Mutations in a minibinder designed against a purine-binding chemotaxis protein

The target is a purine-binding chemotaxis protein from Aphanothecaceae, possibly a single domain of it, and the binder has 81 residues.

Target sequence: MNTNFPLNRHYKFLCFHLTPEIQAMLSTNMIREIIKIAPNHIVPIYGVLSSVMGVYHRRGEVLWVVDLACLFTLSPFLQESYHNPYSIIVMRQDNKVIGLAVRQIGQLISYADLKPPEVLIKSIPWELAYCLNSEHQGKEKQLFLQLEGEKIFDLLKKKQLSY

Starting binder sequence: MIEDADDPEVRAIAERVKREVFGDDPDAEIVRAQRSSEGGFEIVGVVIRRRGELQQYAYDLRTRTVYQFLDPDVTVRLRRR

Structure prediction before any mutation:
């Protein structure tokens, strides 16, 4: 029986805040889980990139954690360790996994729920622009910035190797 | 807490991480090694430069396992007697 039902029509995206003013979303296909961790549960490791916060130990494994807004040059490098628990998006691509620390987790949405842009995209740092979905680049009116997780991994690698 | 590479134990761990990842490659250089702890977990962070490329590693002292930044499938148990 050749019934052609596109299995990918029910995309789901996780929305979250990069800053109080800027929202973004990632495909749930790239997301392994979402966890909240106390700021003092990250073992700080200062290395190549200032956006790398350190590691978090969970279930006998170590997870590297990156401040996503800091990576995108949206916030000065700040260490507000007394905030409530960090929201961490555990993102996976093939054999790579990383924790993305974000300010606030929003809701799940689908393509069918996308609405006309309510926020103008003005000038954004090149790091953020690099990670945007190709259909978003050059558009001014998007409700949420759609990020591609593969490009986030690529950006991290690119910045690490540029020495 | 973060400690620098002057700690003999930290230096020994960093050298073993380098050996396990790069073998005897003369171009691999340890740039930084630091011990850090929080919440009862102790980690030695190692940064290695090879041909201008920097790689970051976290060695978990309790499990003796090495985790590479951006390649978490690399697991190396560092035990010798």
């Amino acid at each position: 029986m050749n019934t052609n039902f596109p299995l990918n029509r029910h995309y789901k995206f996780l929305c979250f805040h990069l800053t109080p003013e800027i929202q973004a979303m990632l495909s749930t296909n790239m997301i392994r889980e979402i966890i909240k961790i106390a700021p003092n549960h990250i073992v700080p490791i200062y290395g190549v990139l200032s956006s790398v916060m350190g590691v978090y130990h969970r279930r006998g494994e170590v997870l590297w954690v990156v401040d996503l807004a800091c990576l995108f040059t949206l916030s000065p490098f700040l260490q507000e360790s007394y905030h409530n628990p960090y929201s961490i998006i555990v993102m996976r691509q093939d054999n790579k996994v990383i924790g993305l620390a974000v300010r606030q987790i929003g809701q799940l949405i689908s393509y069918a729920d996308l609405k006309p842009p309510e926020v103008l995209i003005k000038s954004i740092p090149w790091e953020l622009a690099y990670c945007l979905n190709s259909e978003h680049q050059g558009k001014e009116k998007q409700l949420f910035l759609q990020l591609e997780g593969e490009k986030i991994f690529d950006l991290l690698k690119k910045k690490q190797l540029s020495y | 807490m973060i400690e620098d590479a002057d700690d003999p134990e930290v230096r020994a761990i960093a050298e073993r991480v380098k050996r396990e990842v790069f073998g005897d490659d003369p171009d691999a250089e340890i740039v930084r090694a630091q011990r850090s702890s929080e919440g009862g977990f102790e980690i030695v962070g190692v940064v290695i430069r090879r041909r201008g490329e920097l790689q970051q590693y976290a060695y978990d002292l309790r499990t003796r396992t090495v985790y590479q930044f951006l390649d978490p499938d690399v697991t190396v148990r560092l035990r010798r007697r």

The target's site comprises a loop running from Ile42 to Leu49, strands bearing His57, Val62, Trp64 and Ile98, and a helix bearing Phe153, Leu156 and Gln160. The starting binder meets it with four strands and the loop that follows them. All structures and changes in binding described here are computed, and none has been confirmed by measurement. Each trial mutates the best design so far, called the reference, and is compared with it.

In trial 1, S37V, E38F and Q68N are predicted to weaken the interaction. Binder Phe38 lies against target Asn40, His41 and Val43, whereas the glutamate reached Asn40, Ile42 and Val43. Binder Val37 loses the serine's faint contact with target Val43, and position 68 stays marginal. The added hydrophobic bulk brings no evident benefit, though no single mutation can be blamed.

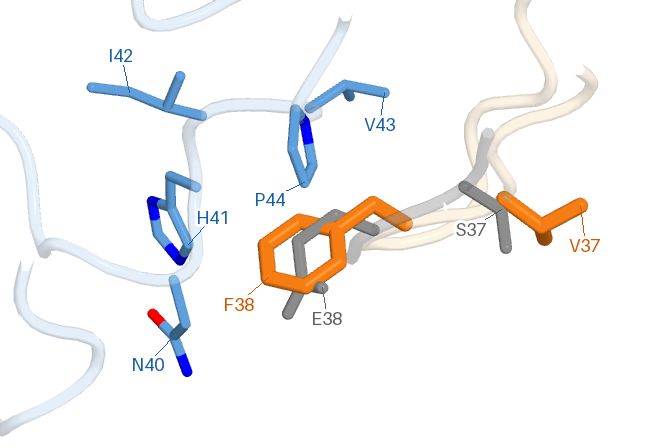
E38F and S37V near target Asn40 to Pro44, with old side chains in gray, new ones in orange and target residues in blue. Throughout, dashed lines are the polar contacts of just the one model drawn; the text follows the consensus of the predictions, so the two can differ.

Trial 2, E53M, registers no predicted change from the reference. Binder Met53 rests against target Leu161 just as the glutamate did, suggesting that this contact needs no charge. The mutation is not retained.

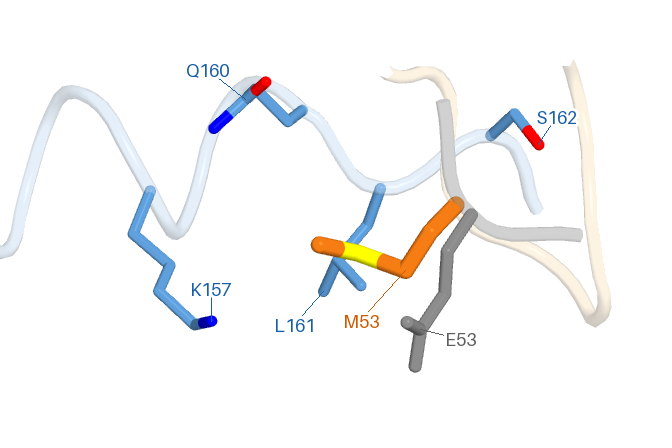
E53M with target Lys157, Gln160, Leu161 and Ser162.

With P72E, in trial 3, modelled binding comes out stronger than for the reference. Binder Pro72 lay against target Asn95 and Lys96. The glutamate forms a salt bridge with target Arg92, contacts Val97 and makes a backbone hydrogen bond with Asn95. Unlike proline, it offers both a negative charge and a backbone NH, either of which could explain the gain. This variant becomes the reference.

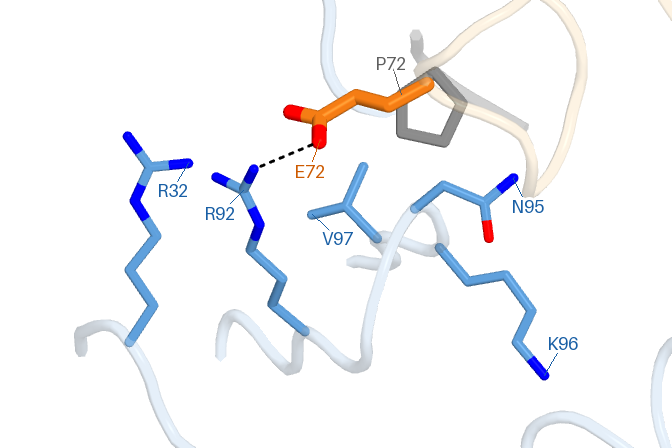
P72E with target Arg32, Arg92, Asn95, Lys96 and Val97.

Predicted binding strength for trial 4, E53Q, Y67F and F69S, is far lower than for the reference, and no reliable complex emerges. In the reference, binder Phe69 sits among target Val52, Trp64, Val66, Ile98 and Leu156, a hydrophobic pocket that a small, polar serine would leave unfilled. This is a plausible cause, but binder Tyr67 also loses its hydroxyl and Glu53 its charge.

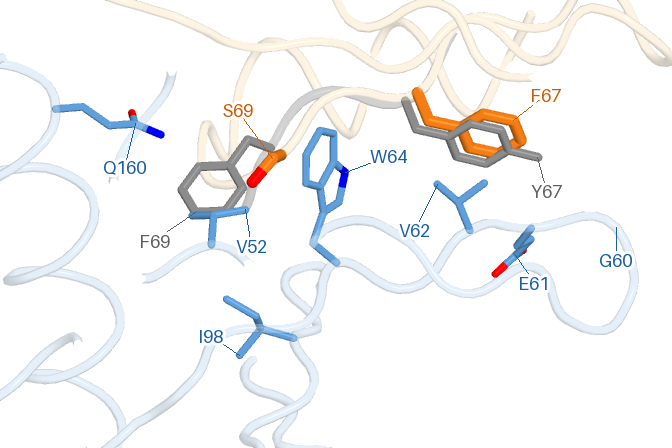
F69S and Y67F with target residues including Val52, Val62, Trp64 and Ile98.

In trial 5, Q34F, D60G and F69W are expected to weaken the interaction greatly, and the binder's placement is uncertain. Tryptophan may be too large for the pocket around binder Phe69. However, Q34F also removes a side chain that hydrogen bonds to the backbone of target Tyr46, and D60G one that grazes target His57, so the cause is unresolved.

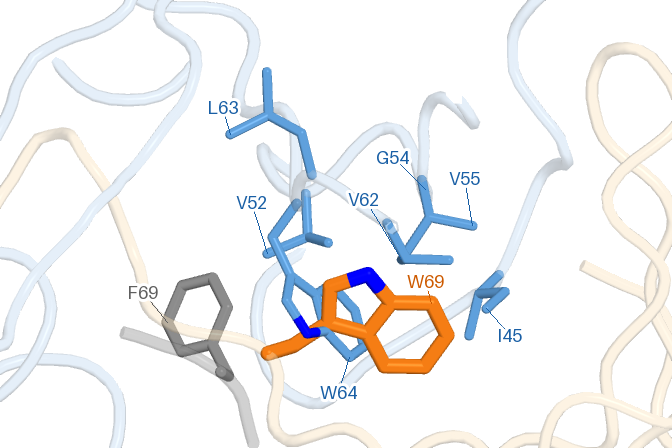
F69W laid onto the earlier design's pose, with target residues including Val52, Val55 and Trp64.

Trial 6, G52Y, Q56N and Q68L, is a large predicted regression, with no dependable binding arrangement. Binder Gln56 hydrogen bonds to target Gln160 and the backbone of Val48, which the shorter asparagine may fail to reach. Binder positions 52 and 68 have little target contact, although replacing a loop glycine could strain the binder itself.

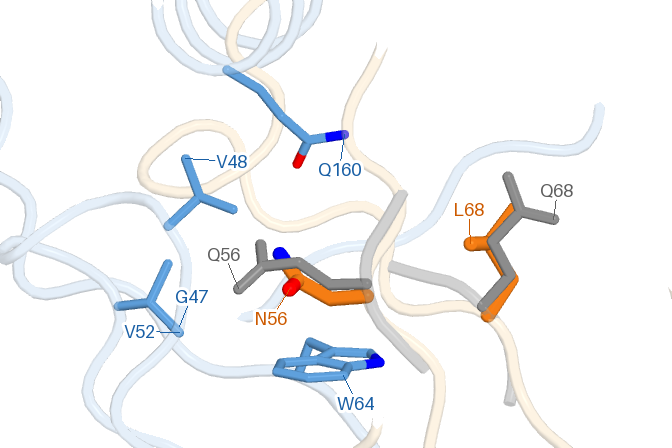
Q56N and Q68L laid onto the earlier design's pose, with target Gly47, Val48, Val52, Trp64 and Gln160.

With E38G, in trial 7, computed binding is about equal to that of the reference. The glutamate's packing against target Asn40, Ile42 and Val43 dwindles to a light touch, while binder Gly39 gains a backbone hydrogen bond with target Asn40. The side chain appears dispensable, perhaps because the new bond compensates. The reference stays unchanged.

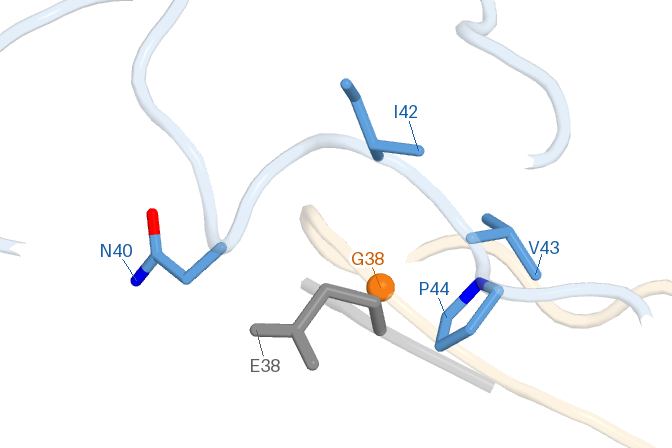
E38G with target Asn40, Ile42, Val43 and Pro44.

Binding strength in trial 8, I43V, Q55E and E72P, is predicted to be lower than for the reference. The binder's new valine keeps the isoleucine's partners, target Val43, Ile45 and Val55, and binder position 55 remains peripheral. Restoring binder Pro72 removes the salt bridge to target Arg92 and the backbone bond with Asn95. Given trial 3, this reversal probably explains at least part of the decline.

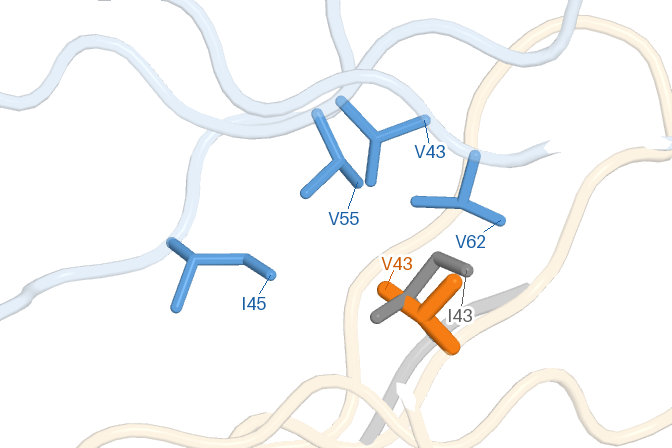
I43V with target Val43, Ile45, Val55 and Val62.

In trial 9, E38S, L54W and R62A preserve the modelled interaction. Binder Ser38 makes less packing contact than the glutamate but hydrogen bonds to the backbone of target Asn40. Binder Trp54 keeps the leucine's contacts with target Val48 and Tyr163, suggesting room for a larger hydrophobic group, and binder position 62 stays off the interface. None of these mutations is carried forward.

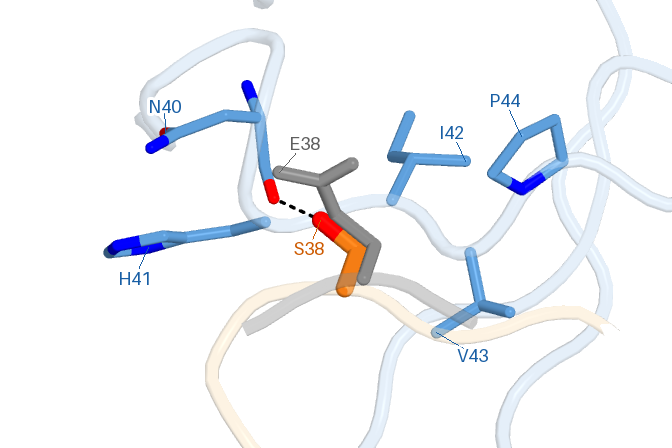
E38S with target Asn40 to Pro44.

Trial 10, L70S, marks a steep predicted decline from the reference. Binder Leu70 nestles against target Ile98, Phe153 and Leu156 and makes a backbone hydrogen bond with Val97. Serine holds no lasting contact, and the binder shifts on the target. As the only mutation, it implicates the leucine as a hydrophobic anchor that a short polar side chain cannot replace.

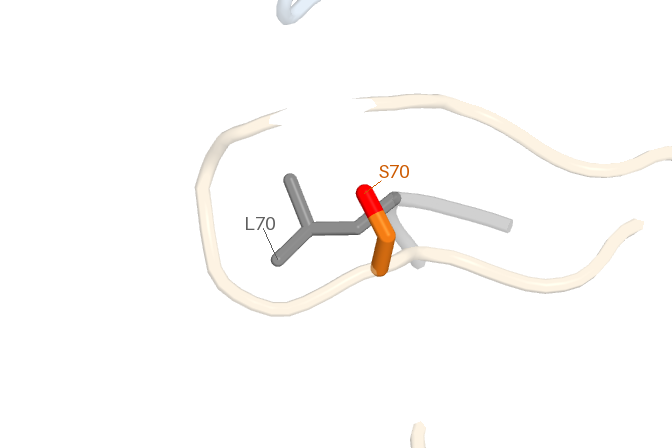
L70S with the old binder laid onto the new pose, where no target residue is close enough to be drawn.

With M1L, I43A and Q55R, in trial 11, predicted binding comes out far weaker. Binder Ala43 loses the isoleucine's contacts with target Val43, Ile45 and Val55. The binder moves, and its Gln34 no longer hydrogen bonds to target Tyr46. Binder positions 1 and 55 had little or no contact beforehand, so the lost hydrophobic bulk is the likeliest cause, though it is not isolated.

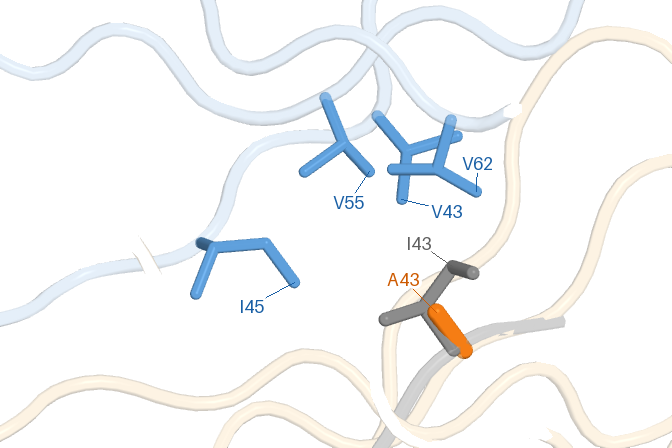
I43A with target Val43, Ile45, Val55 and Val62.

Computed binding strength for trial 12, Y67I, F69L and D71Q, is much lower than for the reference. Of the phenylalanine's pocket contacts, binder Leu69 keeps only target Trp64. Binder Ile67 retains target Val62 but loses Glu61 and a backbone bond to Trp64, while binder Gln71 drops the aspartate's hydrogen bond to target Asn95. Smaller aliphatic groups seem to cover this surface less well than the rings.

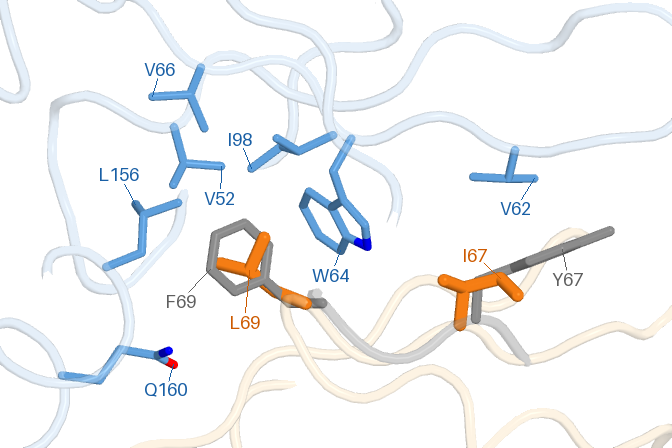
F69L and Y67I with target residues including Val62, Trp64, Ile98 and Leu156.

In trial 13, Q34Y, E38G and L54I are predicted to strengthen the interaction. Binder Tyr34, like the glutamine, lies against target Tyr46 and hydrogen bonds to its backbone, but it gives up Ile45. Binder Ile54 keeps target Val48 and Tyr163 and adds packing against Gln160. Binder Gly39 again bonds to target Asn40, while some packing by binder Ile43 and Gln56 is lost. E38G alone was neutral, so the gain probably involves one or both of the other mutations. All three enter the reference.

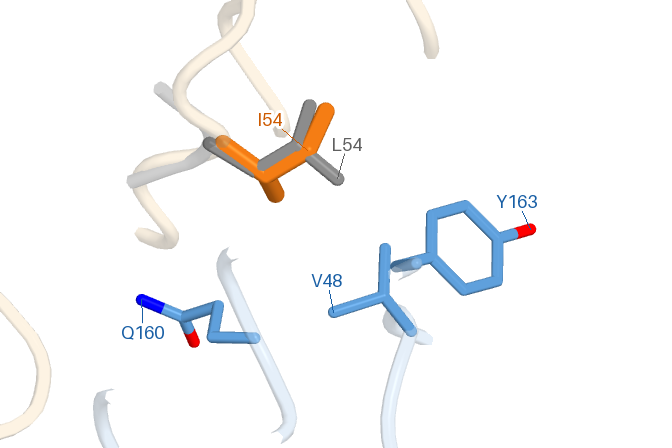
L54I with target Val48, Gln160 and Tyr163.

Trial 14, Y34S, S36K and D60N, represents a large computed setback. Binder Ser34 only brushes target Tyr46 and loses the hydrogen bond to its backbone. Binder Lys36 lies against target Val43 and Tyr46 but forfeits the serine's bond to the Pro44 backbone, and binder Asn60 loses the aspartate's bond to target His57. A new salt bridge from binder Glu53 to target Lys157 apparently cannot offset these losses.

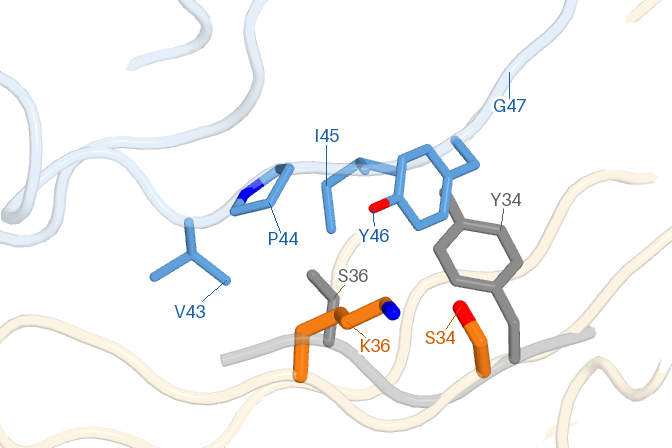
S36K and Y34S with target Val43 to Gly47.

With V47I, in trial 15, expected binding roughly matches the reference. Binder Ile47 keeps the valine's contact with target Val48 and extends to Gly47. The extra methylene seems tolerated without benefit and is not retained.

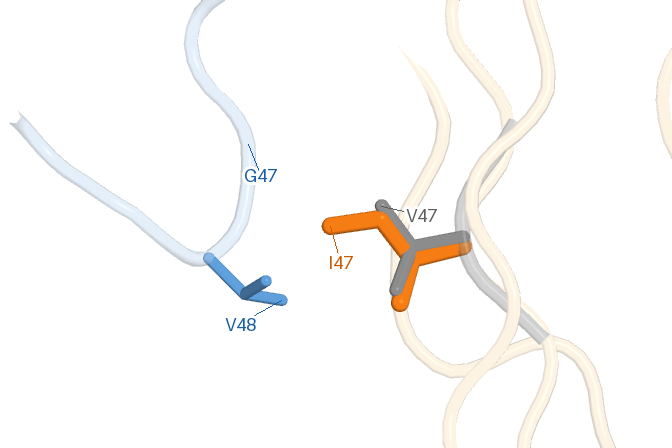
V47I with target Gly47 and Val48.

Binding strength in trial 16, M1Y, E53D and Y67M, is modelled as lower than for the reference. Binder Met67 keeps target Val62 but loses the tyrosine's contact with Glu61 and its hydrogen bond to the Gly60 backbone, in keeping with the missing ring and hydroxyl. Binder Tyr1 loses the methionine's contact with target Tyr46, whereas binder Asp53 still meets target Leu161. The losses at positions 1 and 67 could both contribute.

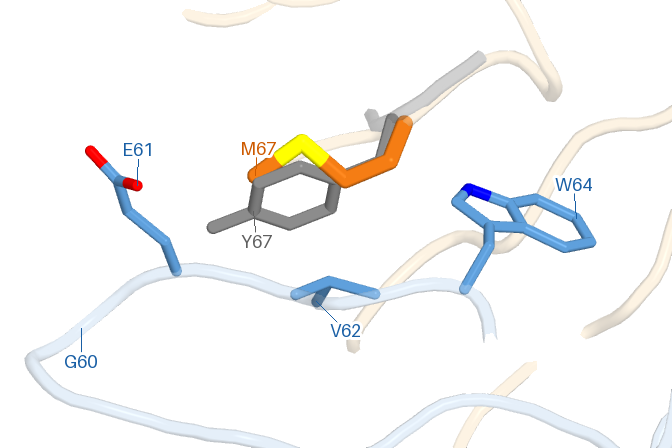
Y67M with target Gly60, Glu61, Val62 and Trp64.

In trial 17, D73E leaves the predicted interaction essentially unchanged. At this binder loop position, both acidic side chains contact and hydrogen bond to target Asn95, so length appears to matter little. The reference keeps aspartate.

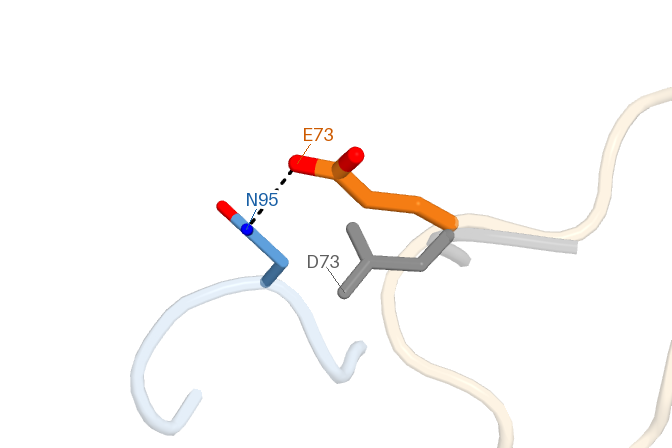
D73E with target Asn95.

Trial 18, V47W, I54Q and L70V, is a severe predicted regression, with the binder docked differently. Binder Trp47 meets target His57 and Gly60, whereas the valine touched Val48. Binder Gln54 loses target Val48, Gln160 and Tyr163, and binder Val70 loses target Phe153, Leu156 and Lys157. Reduced hydrophobic packing and a bulky tryptophan may each favor the move, but their effects cannot be separated.

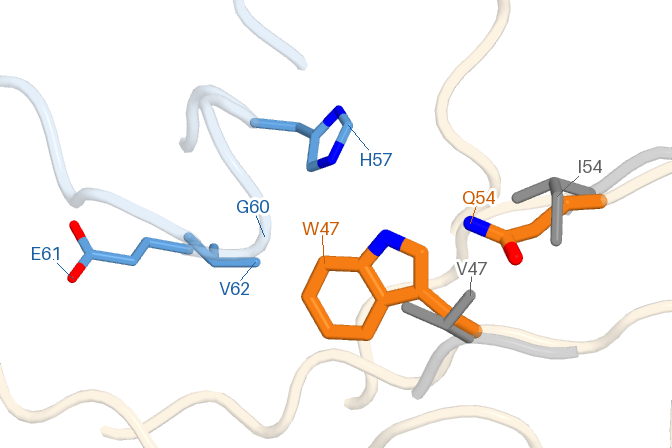
V47W and I54Q with the old binder laid onto the new pose, showing target His57, Gly60, Glu61 and Val62.

The best design overall is that of trial 13, which carries Q34Y, E38G, L54I and P72E. It is predicted to bind better than the starting binder, with a confidently modelled interface.

Final binder sequence: MIEDADDPEVRAIAERVKREVFGDDPDAEIVRAYRSSGGGFEIVGVVIRRRGEIQQYAYDLRTRTVYQFLDEDVTVRLRRR

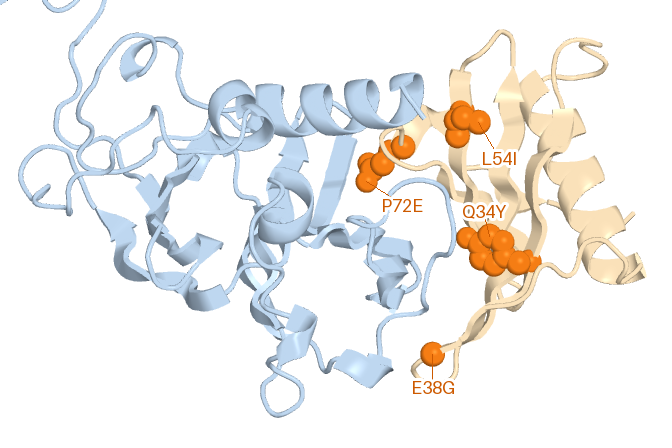
The final complex, with the target in pale blue, the binder in pale orange and side chains that differ from the start as orange spheres.

The predictions favor a binder that covers the target's hydrophobic patches with well-fitted side chains. The clearest case is binder Leu70, against target Phe153 and Leu156. Combined mutations also support binder Phe69 in the pocket by target Trp64 and Ile98, binder Tyr67 over target Glu61 and Val62, and binder Ile43 against target Val43 and Val55. Binder position 54 appears to suit a hydrophobic residue, with isoleucine in the best design.

Around these contacts, the predictions favor glutamate over proline at binder position 72, beside target Arg92 and Asn95, although the final model does not show the earlier salt bridge. They also favor keeping the hydrogen bonds from binder Tyr34, Ser36 and Gln56 to the backbone of the target loop spanning Pro44 to Val48, and from binder Asp60 to target His57. Binder positions 38, 53 and 73 tolerate some variation. The changes to avoid, on these predictions, are smaller or polar replacements at the hydrophobic anchors, departures from phenylalanine at position 69, and mutations that give up the hydrogen bonds to the target's loop.